Target, glutaredoxin-C15 from Oryza sativa subsp. japonica: MERVAKLSTEKAVVIFTASNCPMCHTVVSLFSDLGVGAAVHELDRDPLHGRDMERDLARRLGRSPPVPAVFIAGKLVGSTDRVMSLHLAGKLVPMLKAAGAIWL

Starting antibody Fv, with heavy (HC) and light (LC) chains each numbered sequentially: VH: EVQLVQSGAEVKKPGASVKVSCKASGYTFTRYFMHWVRQAPGQGLEWIGYINPSDGKTTYRRKFQGRVTMTADTSTSTVYMELSSLRSEDTAVYYCARTWDDLPSLGYWGQGTLVTVSS VL: DVQVTQSPSSLSASVGDRVTITCRSSQSLSDSYLYYILSWYLHKPGKAPQLLIYEASNRASGVPDRFSGSGSGTDFTLTISSLQPEDFATYYCQQSENGPSTFGQGTKVEIK

Computed backbone of the complex, before any changes:
């Protein structure tokens, strides 16, 4: 439970993923293309905490599966649909600038 | 379009049980949690609990623990809420509600089901 | 055991008035990743509740810009900048934390 809270503030952008998740790859690539050095945590590759974190994220998002789960400035933004919607609306880049994740 | 259609009004005696249904359409049923919220006459909204349709796991408000059971039928995209040992204070409109997009806010609501408990 | 308390319980106002409703939680929300759990709803008799504000300050789709939300920590505010005839309703805040969700007791906005 506390693990997601700790990791989500690790960097300006933190993304929780699973290794066999095409939408996770798409979202991670989007942030990489925007020049963001995101922290990426693969839940299925964390045998000690991955399952508990998955359950925690599912509760927060109200959905299953909960990945990708994107945090900006320690705040849960959402998953694929929310991130893409924000980007297409021109709101994602201003959020990243305000969080110090990108400059210029 | 997301739609949540609930079963019709019920009249029950104290001590009985009621089972309210909520049929979902317009989205992938197992992907989003379903909540139940009620409003008794003259009172505010009261959260009852939620169910994850993908695995059937539930979380109930403590006040309802032991009296409420939520189930999901993925073949019909329907969630059920059963409330047992009914009392007059359980008279209320019961709503199912789905989380909105990727957020826990309740953005989609059923039309409500009036349950009246009277002797 | 998180409590949410709204103030006032009711108010009377005229069309065009600025209305402010507050919601206070028993636990701080600004110290964590959980600010997304504070929402505001509008509810009229005979209709389902309607989501107005999510994540404390973001308007849901289709909600007029006269509605705004603000706040952090334990104190949150819904503001209606210029009250319209259709805004006479009961308003609820909702807080979720790991586990049970809670609604405030409601604020009824009535015509003066």
């Amino acid at each position: 439970m506390e693990r997601v809270a700790k990791l989500s503030t690790e960097k300006a952008v933190v993304i929780f993923t699973a290794s066999n998740c095409p939408m996770c790859h798409t979202v991670v690539s989007l942030f990489s293309d925007l020049g963001v050095g995101a922290a990426v945590h693969e839940l299925d590759r964390d045998p000690l905490h991955g399952r508990d974190m998955e359950r925690d994220l599912a509760r927060r998002l109200g959905r299953s599966p909960p990945v990708p789960a994107v945090f900006i400035a320690g705040k849960l933004v959402g998953s694929t649909d929310r991130v893409m919607s924000l980007h297409l609306a021109g709101k994602l880049v201003p959020m990243l600038k305000a969080a110090g994740a990108i400059w210029l | 379009e997301v739609q949540l259609v609930q079963s019709g009004a019920e009249v029950k005696k104290p001590g009985a049980s009621v089972k309210v249904s909520c049929k979902a359409s317009g989205y992938t049923f197992t992907r989003y949690f379903m909540h139940w919220v009620r409003q008794a006459p003259g009172q505010g909204l009261e959260w009852i609990g939620y169910i994850n349709p993908s695995d059937g796991k539930t979380t109930y408000r403590r006040k309802f623990q032991g009296r409420v059971t939520m189930t999901a039928d993925t073949s019909t995209s329907t969630v059920y809420m059963e409330l047992s040992s009914l009392r007059s204070e359980d008279t209320a409109v019961y709503y199912c509600a789905r989380t909105w997009d990727d957020l826990p806010s309740l953005g989609y609501w059923g039309q409500g089901t009036l349950v009246t408990v009277s002797s | 055991d998180v409590q949410v308390t709204q103030s006032p319980s009711s108010l009377s106002a005229s069309v065009g008035d600025r209305v402010t409703i507050t919601c206070r939680s028993s636990q701080s929300l600004s110290d964590s990743y959980l600010y997304y759990i504070l929402s505001w709803y509008l509810h009229k008799p005979g209709k389902a509740p309607q989501l107005l504000i999510y994540e404390a300050s973001n308007r849901a789709s289709g909600v007029p810009d006269r509605f705004s939300g603000s706040g952090s920590g334990t104190d949150f505010t819904l503001t209606i900048s210029s009250l319209q005839p259709e805004d006479f309703a009961t308003y609820y805040c909702q807080q979720s934390e790991n586990g049970p969700s809670t609604f405030g007791q409601g604020t009824k906005v009535e015509i003066k």

All structures here were computed, and every statement about binding rests on a prediction of the interface, not on a measurement.

Round 1 combined HC D102R, HC L103W and LC Y33D. HC D102 had formed a salt bridge with target R63 and hydrogen bonds to the backbone of target S79 and R82. HC L103 had grazed target L61 and V77, and LC Y33 had rested against target A5. The variant was predicted to bind more weakly than the start. It could not be placed reliably, but arginine plausibly brought repulsion where aspartate had complemented a positive charge.

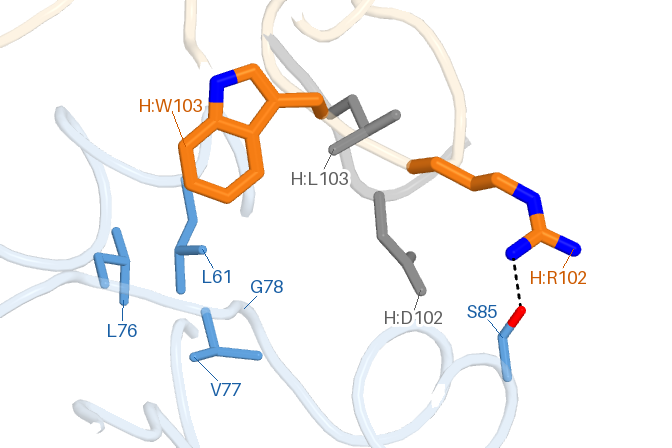
HC D102R and L103W near target L61, V77 and G78, with the old binder overlaid on the new pose, old side chains gray, new ones orange and target residues blue. Dashes in these pictures mark polar contacts in a single prediction; only those that persist from model to model count as bonds in the text.

Round 2 tried HC T99H, HC P104W and LC Y36K. HC T99 had hydrogen-bonded to the backbone of target G62, HC P104 had brushed target R60 and L61, and LC Y36 had made no lasting contact. Predicted affinity was lower. The binding geometry was uncertain, so crowding by the larger HC side chains was only a possible explanation.

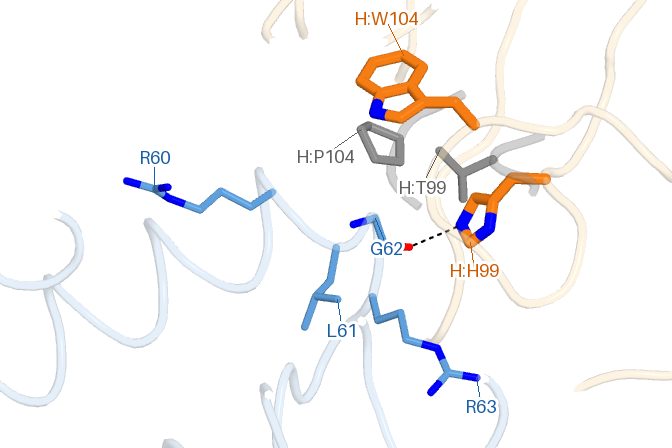
HC T99H and P104W beside target R60, L61, G62 and R63.

In round 3, HC D102T and L103T accompanied LC Y35P and Y36N. These replaced the aspartate paired with target R63, the lightly engaged leucine beside it, and two tyrosines, of which only LC Y35 had skimmed target L76. The variant probably came out behind in the prediction. No dependable pose emerged, although threonine could not have preserved the salt bridge.

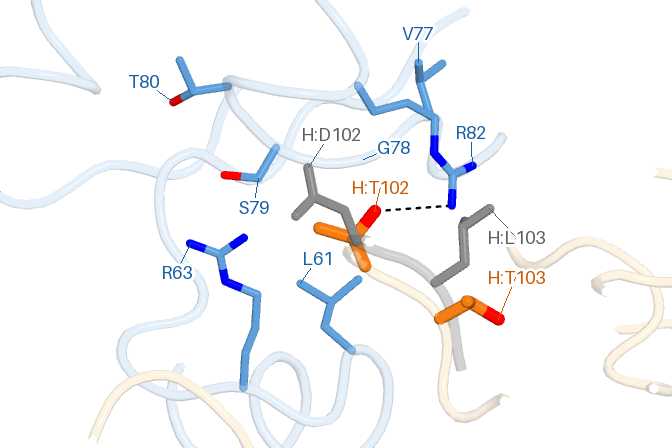
HC D102T and L103T near target R63, S79 and R82.

Round 4 paired HC D102E with HC P104L, lengthening the acid that met target R63 and replacing the proline near target R60 and L61. This design came out behind the start in the prediction. The charge had been conserved, and without a trustworthy pose the loss went unexplained.

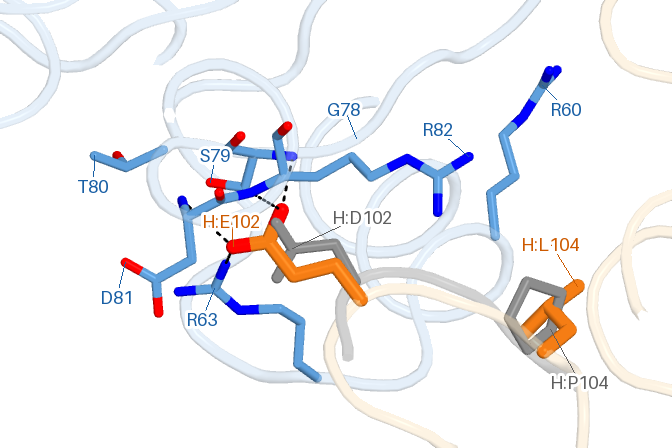
HC D102E and P104L with target R60, R63, S79 and R82.

Round 5 again used HC D102E at the contact with target R63, now with HC T99I, which removed the hydroxyl bonded to target G62. The variant was predicted to bind more tightly and became the best design so far. HC E102 hydrogen-bonded to the backbone of target S79, D81 and R82, while HC I99 lightly touched target L61 and G62; HC N52 lost its bond to target S64. Backbone NH groups at the start of a helix, as here, are natural partners for a carboxylate. Yet glutamate had also been present in round 4, so the gain could be assigned only to the pair.

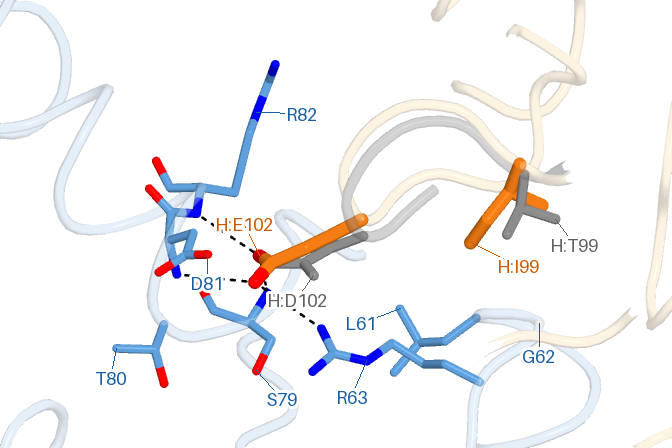
HC D102E and T99I near target G62, S79, D81 and R82.

On that background, round 6 added HC Y32F, S54Y and K57D with LC N98S. HC Y32 had lain against target R63, HC S54 had hydrogen-bonded to target S64, and the LC N98 backbone had bonded to target R59. HC K57 had lacked a steady partner. Predicted affinity was far higher, and all four substitutions were carried forward.

In a shifted pose, HC D57 formed salt bridges with target R55 and R59. HC F32 stayed against target R63, HC Y54 leaned on target S64, and HC N52 regained its bond to that serine. LC S98 made no stable contact, and LC Y54 lost a hydrogen bond to target R82. Exchanging a positive charge for a negative one beside two arginines was the likeliest source of the gain, though it was not tested alone.

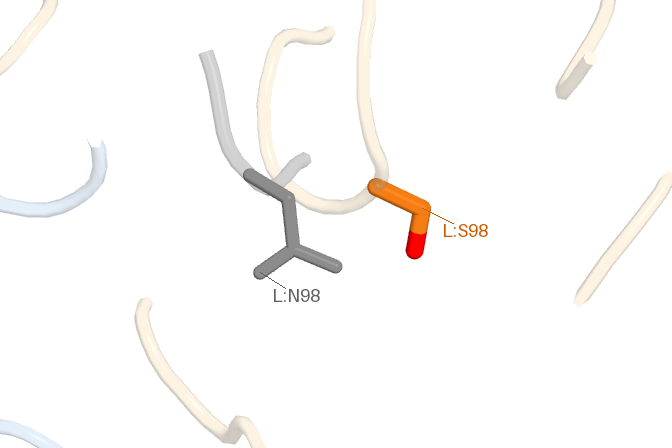
LC N98S, with the old binder overlaid on the new pose and no target residue close enough to draw.

Round 7 introduced HC R31D and F32Q with LC L34R and Y35E. HC R31 had shared a backbone hydrogen bond with target S64 while sitting near the like charge of target R63, which HC F32 contacted. LC Y35 had pressed against target L76, and LC L34 had just reached it. The design came out far behind in the prediction. LC R34 bonded to the backbone of target K75 and L76, but the pose moved, both aromatic contacts faded, and HC D57 lost its salt bridge to target R55. Lost packing may have outweighed any relief of repulsion.

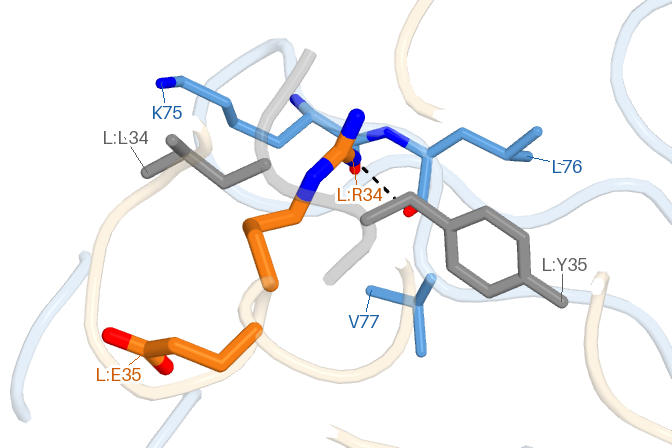
LC L34R and Y35E near target K75, L76 and V77, with the old binder overlaid on the new pose.

Round 8 made HC P104L and LC S32N, at positions with no consistent target contact in the best design so far. Predicted affinity was essentially unchanged, and the pair was set aside. HC L104 grazed target R60, L61 and G62, and LC N32 met target K75, but LC Y35 left target L76, perhaps cancelling those gains.

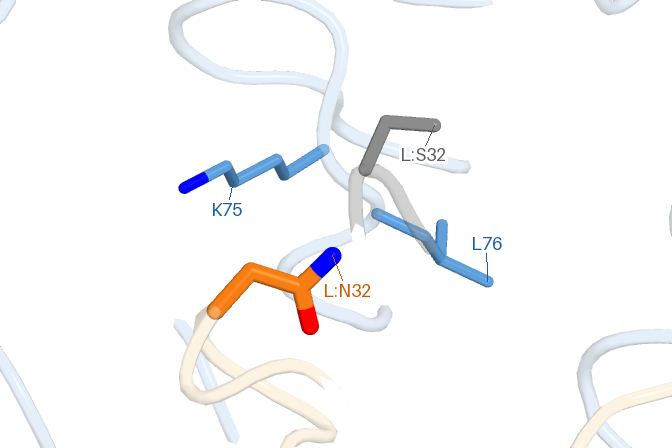
LC S32N beside target K75 and L76, with the old binder overlaid on the new pose.

Round 9 combined HC E102D with LC S32K and L34P. HC E102 had held the backbone of target S79, D81 and R82, LC S32 had been free, and LC L34 had brushed target L76. The variant was predicted to bind more weakly. HC D102 kept those backbone bonds and paired with target R63, while LC P34 settled against target R82, L86 and M95. LC K32 found no partner, and LC Y35 lost target L76. These mixed changes identified no clear cause.

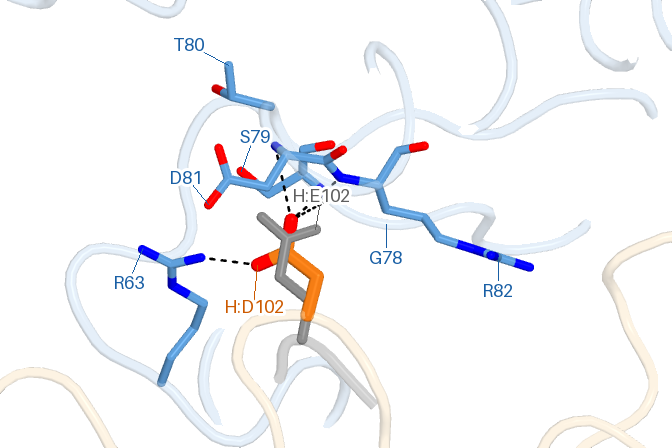
HC E102D among target R63, S79, D81 and R82.

In round 10, HC F33A joined LC L34N and Y35R. The HC F33 ring had lain across target A58, R59, G62 and R63, and both LC residues had bordered target L76. Predicted affinity was far lower. No reliable pose was found, but alanine would have left most of the ring's broad footprint empty.

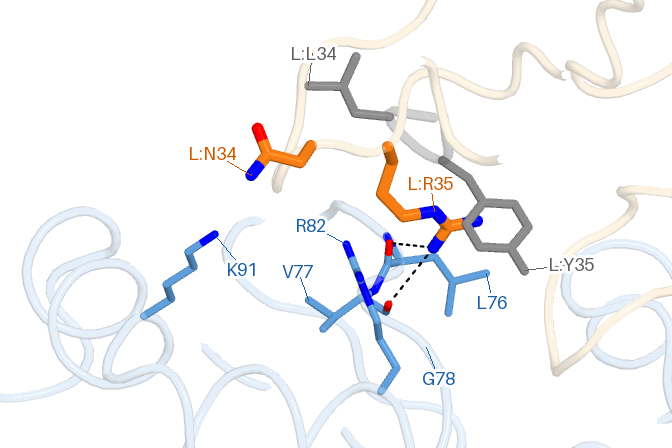
LC Y35R and L34N near target L76, V77 and R82, with the old binder overlaid on the new pose.

Round 11 tested HC R31H and LC L34D, changing the arginine near target R63 and S64 and the leucine at the edge of target L76. It came out behind in the prediction. HC H31 retained the backbone bond to target S64, LC D34 made no lasting contact, and the pose shifted. The contacts did not explain the decline, but as in round 7, removing an apparent charge clash had brought no net benefit.

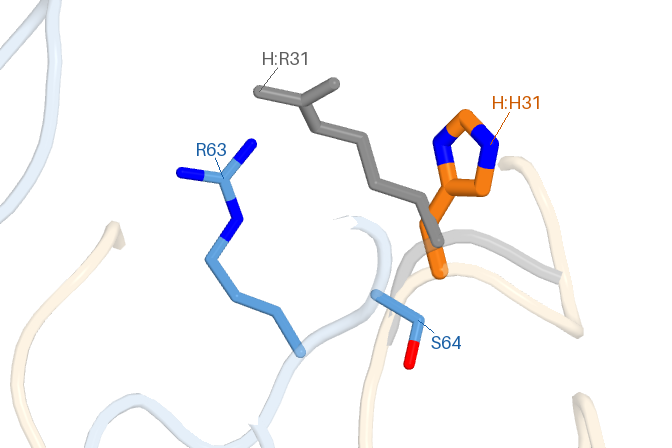
HC R31H beside target R63 and S64.

Round 12 paired HC E102D, at the acid holding the target backbone around S79, with LC Y33F, at a tyrosine that by then had no steady partner. The prediction put it about level with the best design so far, which was retained. HC D102 traded its backbone bonds for a salt bridge with target R63. LC F33 contacted target R60 and L76, and LC S32 and L34 gained backbone bonds to target L76, possibly in compensation.

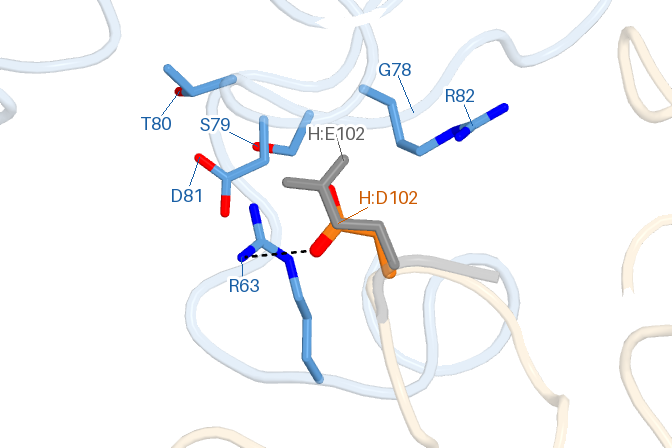
HC E102D with target R63, S79 and R82.

Round 13 brought together HC F33A, LC L34N and LC L38S. The phenylalanine had covered the target patch around R59 and G62, LC L34 had skimmed target L76, and LC L38 had made no regular contact. This variant was predicted to bind far more weakly. HC A33 kept its backbone hydrogen bond with target G62 but lost the side-chain packing, suggesting that the ring mattered, although the LC substitutions could have contributed.

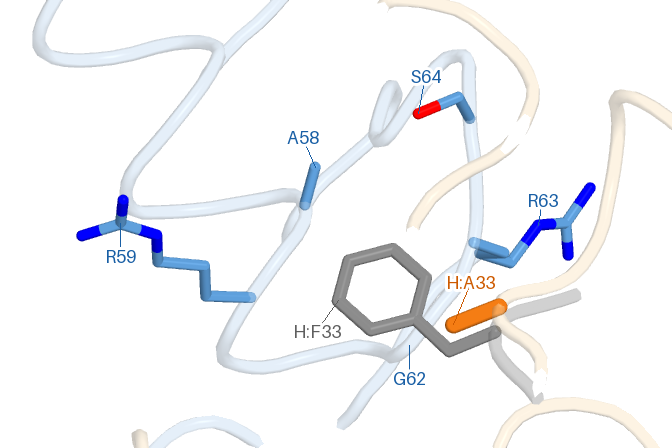
HC F33A against target A58, R59, G62 and R63.

Round 14 made HC D57K and I99T with LC S30Y and Y33F. HC D57 had bridged target R55 and R59, and HC I99 had rested on target G62; neither LC residue had been steadily engaged. The design came out far behind in the prediction. Its placement was uncertain, but returning lysine to the neighborhood of two arginines was a likely penalty, consistent with round 6.

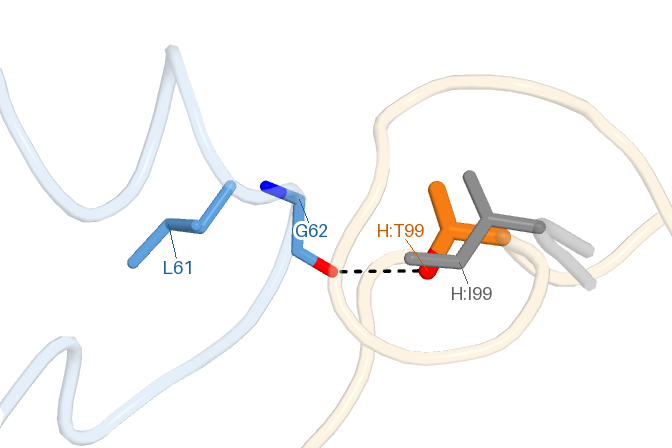
HC I99T beside target L61 and G62.

In round 15, HC F32H and E102Y replaced the ring against target R63 and the acid bonded to the backbone of target S79, D81 and R82. Predicted affinity was lower. HC Y102 touched target D81 and R82 without those bonds, HC H32 only grazed target G62 and R63, and in the shifted pose HC D57 lost its salt bridge to target R55. Aromatic bulk seemed a poor replacement for the carboxylate.

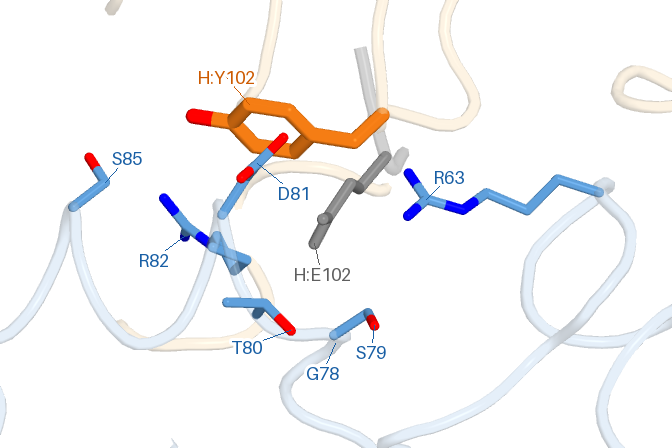
HC E102Y near target R63, S79, D81 and R82.

Round 16 tried HC F33E and LC L34D, exchanging the ring spanning target A58, R59, G62 and R63 and the leucine near target L76 for acids. The result was predicted to bind far more weakly. No pose could be trusted, but the outcome suggested that nearby target arginines did not make charge a substitute for nonpolar packing.

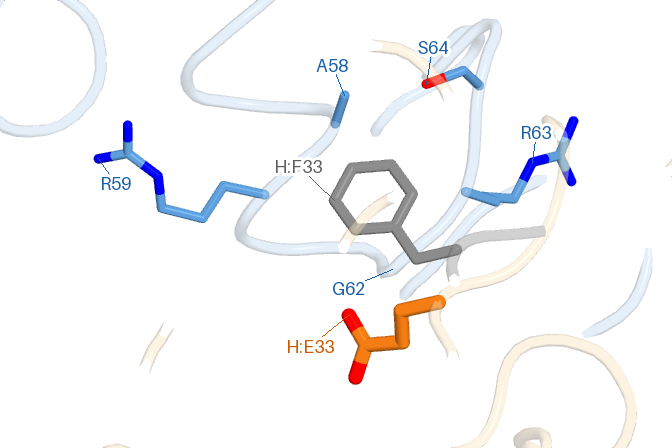
HC F33E with target A58, R59, G62 and R63.

Round 17 combined HC P104L, LC S32N and LC L34P. Of the old residues, only LC L34 had maintained even a faint contact, with target L76. The variant came out ahead in the prediction and became the best design so far. HC L104 nestled against target L61, LC N32 shared a backbone hydrogen bond with target L76, and LC P34 fitted against target K75, V77 and M95. Only LC L34P distinguished this design from round 8, so proline helped here, perhaps by shaping the loop along the target strand. Its presence in round 9 indicated that the net result depended on the accompanying substitutions.

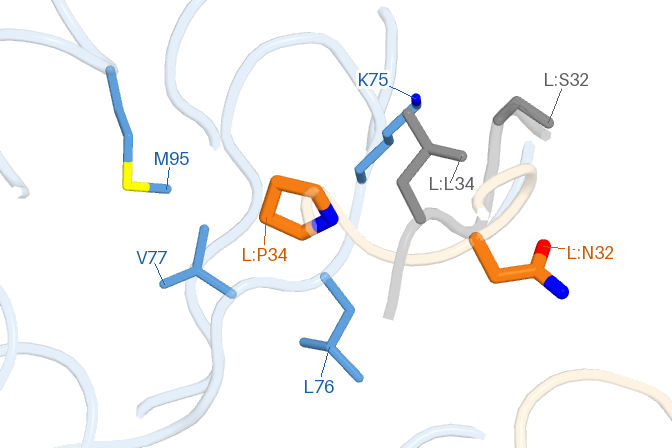
LC L34P and S32N near target K75, L76, V77 and M95, with the old binder overlaid on the new pose.

From there, round 18 made HC D57E, E102D and L103V. HC D57 had paired with target R55 and R59, HC E102 had engaged target R63 and the backbone around S79, and HC L103 had brushed target R82. Predicted affinity hardly moved, and none was kept. HC E57 retained the salt bridge to target R59 and HC D102 that to target R63, while HC V103 stayed marginal. Preserving charge may have mattered more than preserving every contact.

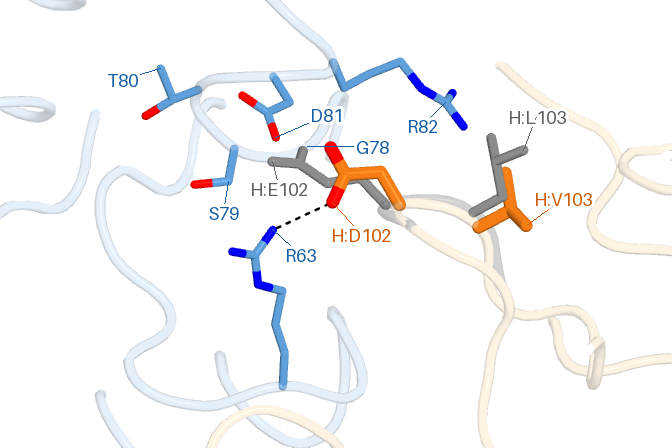
HC E102D and L103V near target R63, D81 and R82.

Round 19 introduced HC R31D, F32Q and L104M with LC E55T. HC R31 and F32 had adjoined target R63, HC L104 had contacted target L61, and LC E55 had formed a salt bridge with target R82. Predicted affinity was far lower. That salt bridge vanished, HC Q32 and M104 made only glancing contacts, and LC N32 lost its bond to target L76. Several losses probably added together.

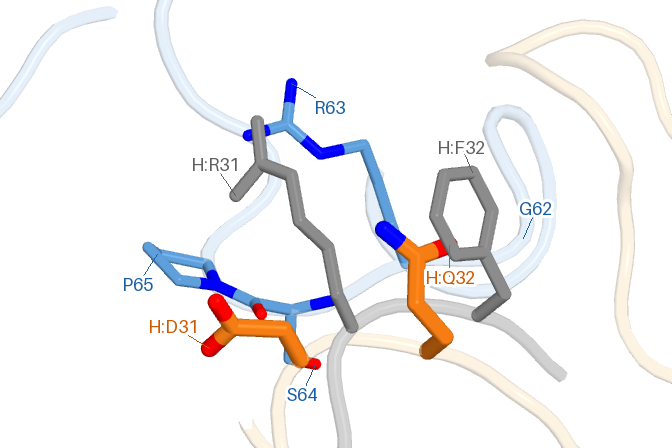
HC R31D and F32Q beside target G62, R63, S64 and P65.

The best design overall came from round 17 and was predicted to bind far more tightly than the start. It carried HC Y32F, S54Y, K57D, T99I, D102E and P104L, with LC S32N, L34P and N98S.

Final design: VH: EVQLVQSGAEVKKPGASVKVSCKASGYTFTRFFMHWVRQAPGQGLEWIGYINPYDGDTTYRRKFQGRVTMTADTSTSTVYMELSSLRSEDTAVYYCARIWDELLSLGYWGQGTLVTVSS VL: DVQVTQSPSSLSASVGDRVTITCRSSQSLSDNYPYYILSWYLHKPGKAPQLLIYEASNRASGVPDRFSGSGSGTDFTLTISSLQPEDFATYYCQQSESGPSTFGQGTKVEIK

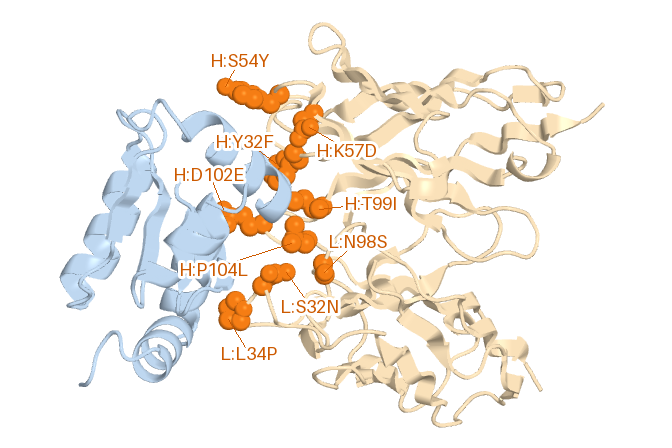
The final complex, with the target pale blue, the binder pale orange and side chains that differ from the start as orange spheres.

The predictions favored acids facing this target's arginines: HC 57 toward target R55 and R59, HC 102 toward target R63 and the backbone around S79, and LC 55 toward target R82. Either aspartate or glutamate could serve at the two HC positions. They also favored phenylalanines at HC 32 and 33 against the target surface from A58 to R63, with aliphatic side chains at HC 99 and 104 beside target G62 and L61. Along the target strand from K75 to V77, they preferred LC P34 in the company of LC N32 and HC L104.

The combinations to avoid, by these predictions, removed the HC 32 or 33 phenyl ring, put lysine at HC 57, stripped the acid from HC 102 or LC 55, or replaced HC R31 despite its apparent charge clash. Because substitutions were tried in groups, these preferences were better supported as a pattern than as rules for single residues.